# Side-chain swaps in a minibinder against a bacterial methylated-DNA--protein-cysteine methyltransferase

Target methyltransferase: MLKQQKSSPVGDLFITIDEKWIRNISYDEPKNWELQEGNIIEKELFQALTTQLDDYFEGKREHFDLPVLLKGTDFQQKVWQALSEIPYGVVVSYKDIAISAGSPKAVQAVGQANRANPIPIIIPCHRCVKSNGELGGYNGADVDKKQYLLALEKGLSLS

Starting 90-residue minibinder: EFHLNNPAQRLQRSFFREFYEAFMEQARLAREFGVTREYYKGVIREVYERLRRVLRERRGEFSEEEYRRLETRLDRLYAVYLRRVADEIN

A model of the two together, with the target as the first chain:
């Protein structure tokens, strides 16, 4: 297992890779976090991930080509699948994702699944906002990260 | 398991962008020229019908399971954008 930290424009990212799979990216240091170098396969995947993240934050990459393994309920997986399909620079509402995930009345549950996304940035939960354009259901510091990612994808000056 | 950039995923994202761009253009025209909601629904329907033909023409590029998922996802995108016309153009 690899556990590593990467600096980014949205702060330090805490990354977990297990064998051939990216398993988690966290904006906050997890409890009892200890760095682990991992094996050769995990290190190669970490290098690919950091290269693609660097390209993304530099505005040179719109799509990630990385192996991920997301564990969750059937509903969570449908939501994360729907999120992964939102194009770069496009935003949708939580209601849009509820319809897209096949549960059109489950807007609040979509919000919960969106916050439970184990691999933010790569699974683009930041592209899902309230119908009125507000960022919704988000901690203050995480709102700033979401705003940064959306501005980056629109090609806007980051203010 | 998710593959973030396989051919089916790329096609689905292109469908999403087609609806998005058509919707944004029509919303602009409504603000400037006052076109009707029925006209918008017609434009969104035309996008859907065209993308449905594209998907059928490319059926051989996908497994049966992938093809059915793409059909379902395209139908859901159509439903999303019909709802947006009803909610946001009013």
């Amino acid at each position: 297992m690899l556990k590593q930290q990467k600096s980014s424009p949205v702060g330090d990212l805490f990354i977990t890779i297990d064998e051939k799979w990216i398993r988690n990216i966290s904006y906050d240091e997890p409890k009892n976090w200890e760095l682990q170098e991992g094996n050769i396969i995990e290190k190669e995947l970490f290098q690919a991930l950091t290269t693609q993240l660097d390209d993304y934050f530099e505005g040179k990459r719109e799509h990630f080509d990385l192996p991920v393994l997301l564990k969750g309920t059937d509903f969570q997986q449908k939501v994360w699948q729907a999120l992964s399909e939102i194009p770069y620079g496009v935003v949708v509402s939580y209601k849009d994702i509820a319809i897209s995930a096949g549960s059109p009345k489950a807007v609040q549950a979509v919000g919960q699944a969106n916050r439970a996304n184990p691999i933010p940035i790569i699974i683009p939960c930041h592209r899902c906002v309230k119908s009125n354009g507000e960022l919704g259901g988000y901690n203050g510091a995480d709102v700033d990260k979401k705003q940064y990612l959306l501005a980056l994808e629109k090609g806007l000056s980051l203010s | 398991e998710f593959h973030l950039n396989n051919p089916a995923q790329r096609l689905q994202r292109s469908f999403f962008r087609e609806f998005y761009e058509a919707f944004m253009e029509q919303a602009r025209l409504a603000r400037e020229f006052g076109v009707t909601r029925e006209y918008y629904k017609g434009v969104i329907r035309e996008v859907y019908e065209r993308l449905r033909r594209v998907l059928r023409e490319r059926r051989g590029e996908f497994s049966e399971e992938e093809y059915r998922r793409l059909e379902t996802r395209l139908d859901r995108l159509y439903a999303v954008y019909l709802r947006r016309v009803a909610d946001e153009i009013n």

The binder's N-terminal loop lies along a target loop around Asp65 and Val68. Its first helix crosses the target from Gln81 to Val92, passing over Glu85 and Pro87, and its third helix meets the target helix bearing Asp96, Ile99 and Ser100.

Every structure and outcome here is computed, and none comes from a binding measurement. Each variant is compared with its parent, the best design up to that point.

## L4T

Swapping Leu4 for threonine in the binder's loop is predicted to strengthen binding. Leucine rests against target Val68, Ile122 and Ile123. Threonine keeps Val68 and hydrogen-bonds to the backbone of target Phe64 and Leu66, while main-chain hydrogen bonds now join binder Thr4 to target Leu66 and binder Phe2 to target Val68. This strand-like pairing probably outweighs the lost hydrophobic contact. L4T is carried forward.

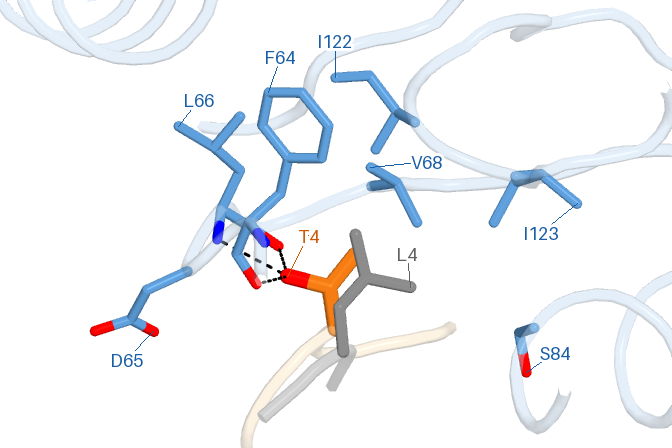
L4T, with the old side chain gray, the new one orange, and target residues including Phe64, Leu66 and Val68 blue. Each close-up shows one of several predicted models, with close polar atoms joined by dashes; a bond that most other predictions lack is treated as absent in the text.

## Y20L

Y20L, in the first helix, gives a large predicted loss. The parent's tyrosine lies against target Val90, but the variant cannot be placed reliably, so its contacts are unknown. Leucine may lack the reach and flat face needed to cover that valine. Tyr20 stays.

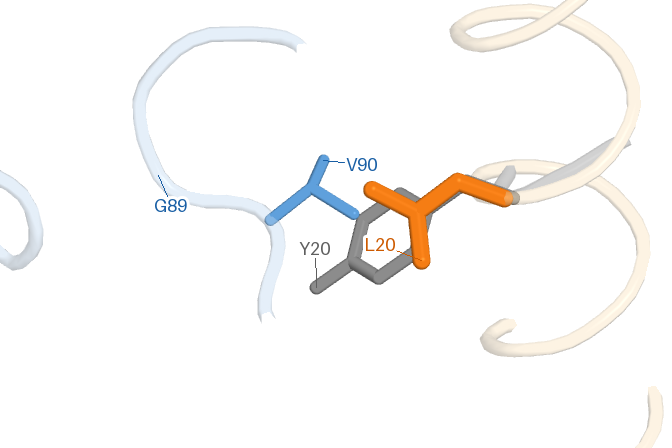
Y20L laid onto the parent's pose, beside target Gly89 and Val90.

## N5K

With N5K in the loop, the modelled interaction gets much weaker. Binder Asn5 sits against target Asp65, so lysine might look like a natural charge partner, yet no dependable bound arrangement emerges. A nearby opposite charge is apparently not enough, and the swap is dropped.

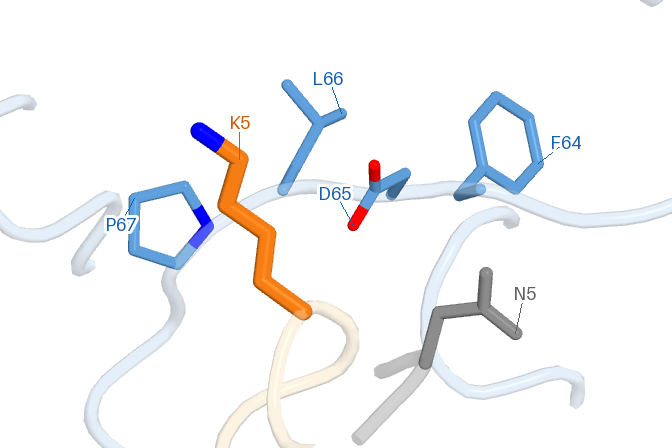
N5K near target Phe64, Asp65, Leu66 and Pro67.

## E1G

E1G, at the binder's N-terminus, is predicted to strengthen binding greatly. Both residues only graze target Trp21, Val68 and Leu69, and elsewhere binder Val80 picks up target Ser100. These contacts hardly explain so large a gain, though shedding a charge beside a nonpolar patch may help. This variant becomes the parent.

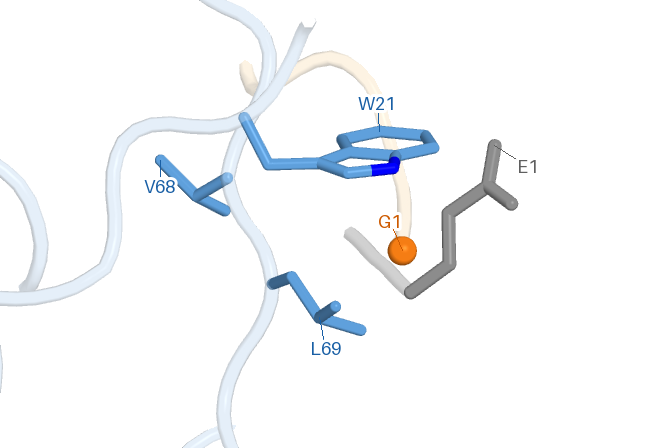
E1G beside target Trp21, Val68 and Leu69.

## N5Y

Tyrosine in place of binder Asn5 brings a predicted loss. The ring keeps target Asp65 and reaches His63, but binder Arg13 gives up His63 and bonds to the backbone of target Ser84. Binder Val80 also loses target Ser100. The larger residue may disturb its neighbours more than its added contact repays, and Asn5 is retained.

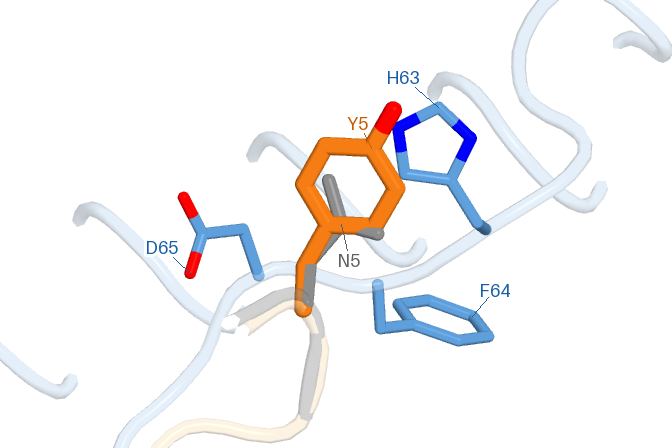
N5Y with target His63, Phe64 and Asp65.

## F16I and V80I

Together, F16I in the first helix and V80I in the third are predicted to weaken binding sharply. In the parent, Phe16 nestles among target Glu85, Ile86, Pro87 and Val92, while Val80 meets target Asp96, Ile99 and Ser100. The variant has no trustworthy placement. Losing the broad ring or crowding the target helix could each be responsible, and neither swap is kept.

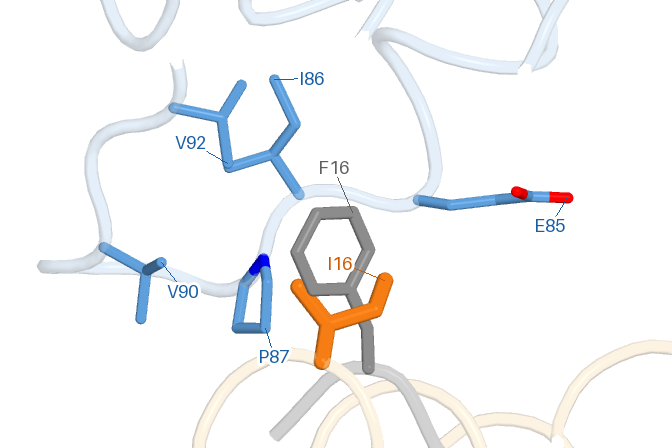
F16I among target Glu85, Ile86, Pro87, Val90 and Val92.

## Q12I and Y40A

The modelled interaction gets stronger when Q12I is paired with Y40A. Binder position 12, in the first helix, touches target Glu85 before and after, while position 40, in the second, has no lasting target contact either way. Binder Arg73 gains packing against Glu85. Isoleucine might suit the nonpolar stem of that glutamate, but the two swaps cannot be credited separately. Both pass into the new parent.

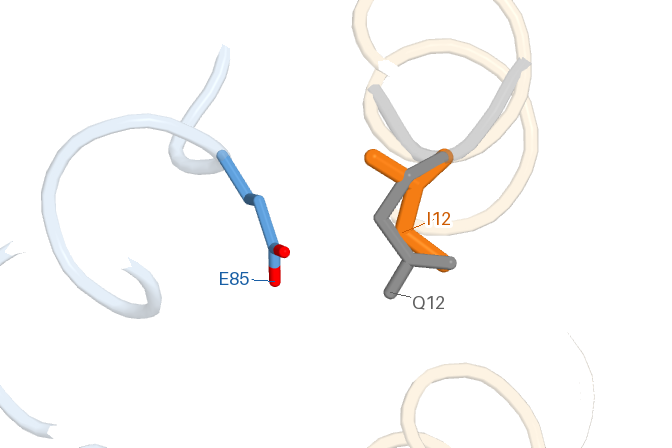
Q12I next to target Glu85.

## T4V

T4V leaves predicted binding about the same. Valine resembles threonine without the hydroxyl, so it trades side-chain hydrogen bonds for nonpolar contact with target Phe64 and Ile122, keeping Val68. The main-chain bond to target Leu66 survives. Since both residues make that bond and leucine does not, a small, beta-branched shape may matter more than the hydroxyl. The parent keeps Thr4.

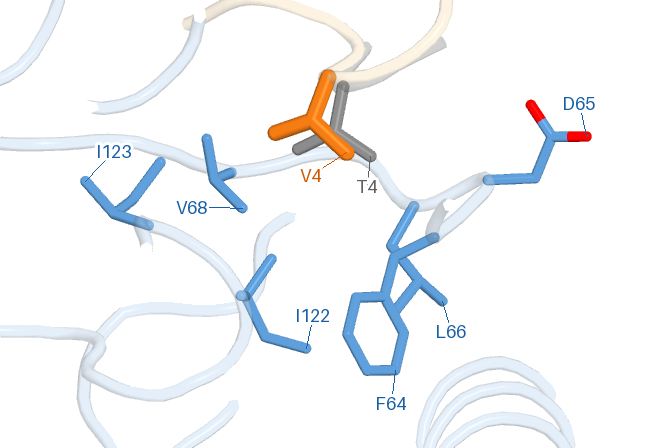
T4V with target Phe64, Leu66, Val68 and Ile122.

## F2P

Proline at binder position 2 is predicted to weaken binding. Phe2 leans on target Val68 and shares a main-chain hydrogen bond with it, whereas proline only brushes that residue and its surroundings. Proline has no amide hydrogen and restricts the backbone, which plausibly spoils this end of the pairing. Phe2 remains.

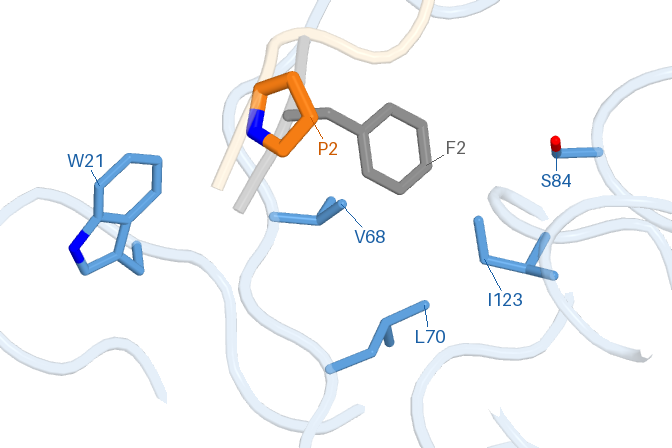
F2P near target Trp21, Val68 and Leu70.

## G1E

Restoring glutamate at the binder's N-terminus produces a predicted loss. Glu1 settles against target Trp21, which glycine only skims, and binder Arg73 loses its packing against target Glu85. The direction agrees with the earlier swap here, suggesting that a carboxylate is unwelcome even when it adds contact. Gly1 stays.

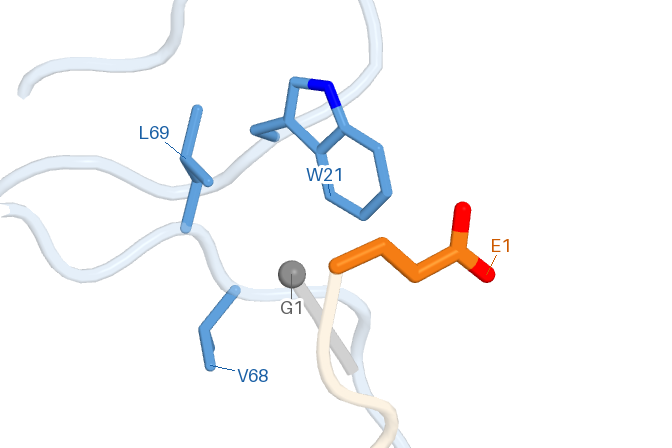
G1E beside target Trp21, Val68 and Leu69.

## Q9T

The modelled interaction is essentially unchanged by Q9T in the first helix. Gln9 hydrogen-bonds to target Gln81 and Ser84, which the shorter threonine scarcely reaches. Meanwhile, binder Phe2 gains target Leu70, and binder Arg13 exchanges its hydrogen bond to target His63 for one to the Ser84 backbone. These shifts may compensate, or the glutamine's bonds may be worth little in competition with water. The swap is not adopted.

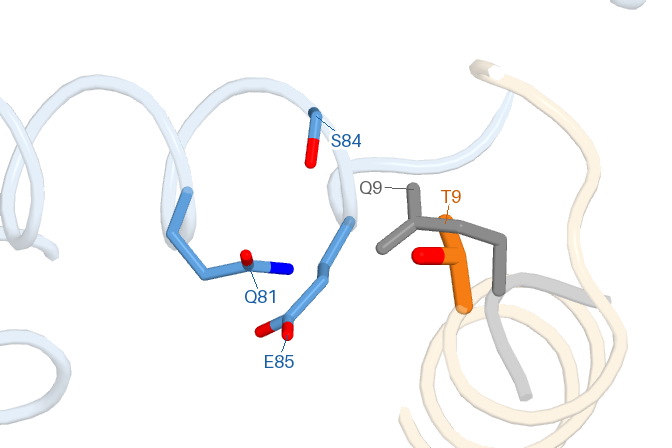
Q9T facing target Gln81, Ser84 and Glu85.

## H3R

H3R, in the binder's loop, makes no appreciable difference to predicted binding. Both residues lie along target Asp65, Leu66 and Pro67. Histidine hydrogen-bonds to Asp65, while arginine forms a salt bridge with it and bonds to its backbone. The cost of ordering and desolvating a long charged side chain may cancel the benefit. His3 is kept.

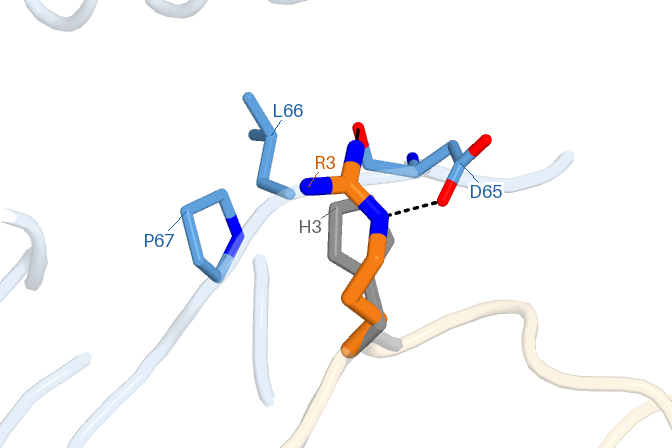
H3R along target Asp65, Leu66 and Pro67.

## R73E and R76E

Reversing two third-helix charges with R73E and R76E causes a large predicted loss. Binder Arg73 forms a salt bridge with target Glu85 and hydrogen-bonds to target Ser100, whereas Glu73 puts a negative charge beside Glu85. Binder position 76 keeps Ser100 but loses target Gly102, and binder Gln9 loses its bond to target Gln81. Repulsion is a likely contributor, although the share of each swap is unknown. Both arginines stay.

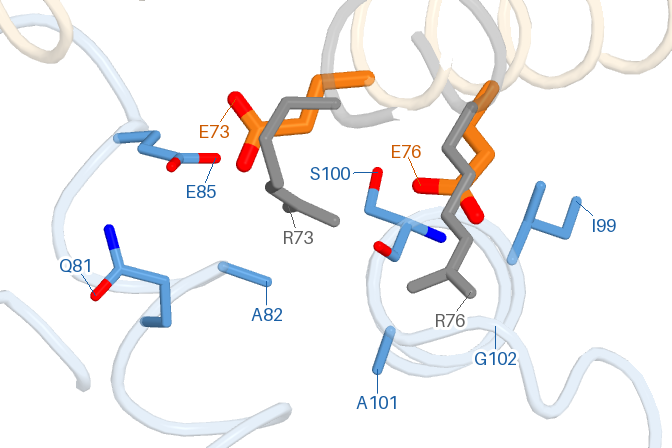
R73E and R76E with target Glu85, Ser100 and Gly102.

## R73M

With R73M alone, the modelled interaction gets weaker. Methionine is long but uncharged and makes only glancing contact with target Glu85 and Ser100. The salt bridge and hydrogen bonds disappear, as does the bond from binder Gln9 to target Gln81. Arginine's charged head therefore seems useful in itself, since removing it costs something even without repulsion. The parent stands.

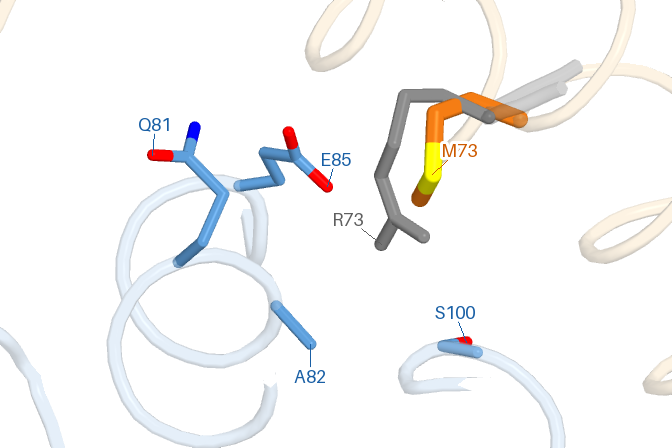
R73M near target Gln81, Ala82, Glu85 and Ser100.

## N5R

Arginine at binder position 5 is predicted to weaken binding severely. Like asparagine it touches target Asp65, but no salt bridge forms, and binder Arg13 again leaves target His63 for the Ser84 backbone. Lysine, tyrosine and arginine are all larger than asparagine, so size may be the shared problem, with positive charge perhaps adding to it. Asn5 stays.

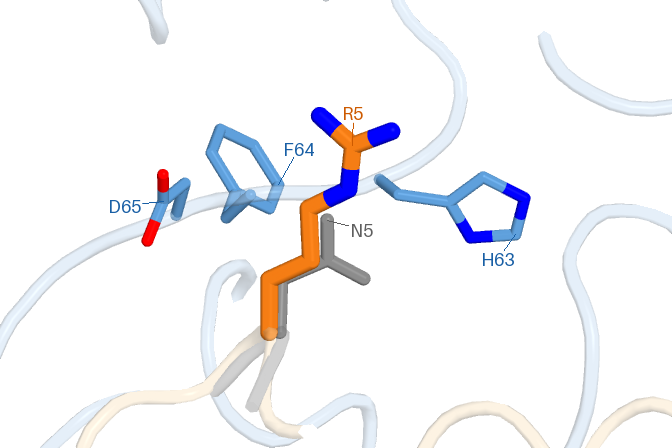
N5R with target His63, Phe64 and Asp65.

## What the predictions favor

The best design carries E1G, L4T, Q12I and Y40A, a large predicted gain over the start.

Final sequence: GFHTNNPAQRLIRSFFREFYEAFMEQARLAREFGVTREYAKGVIREVYERLRRVLRERRGEFSEEEYRRLETRLDRLYAVYLRRVADEIN

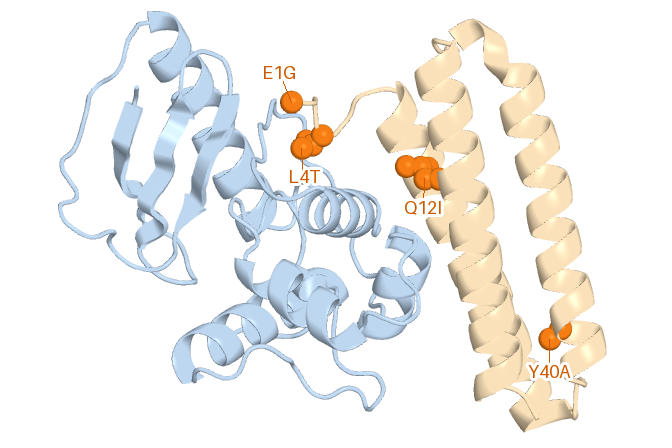
The final complex, with the target pale blue, the binder pale orange, and side chains that differ from the start as orange spheres.

Along target Phe64 to Val68, the predictions favor a binder loop that pairs backbone to backbone. That means glycine over glutamate at position 1, phenylalanine over proline at 2, and threonine or valine at 4. Position 3 accepts histidine or arginine, while position 5 prefers asparagine to every larger residue tried, especially the positive ones.

In the binder's first helix, they favor aromatic Tyr20 against target Val90 and probably Phe16 beside target Pro87, although Phe16 changes only together with Val80. Position 9 takes glutamine or threonine, and Ile12 is supported only in combination with Ala40.

In the third helix, they favor Arg73 linking target Glu85 and Ser100, with binder Arg76 and Val80 left in place. Methionine at 73 and, more strongly, glutamates at both 73 and 76 are swaps to avoid.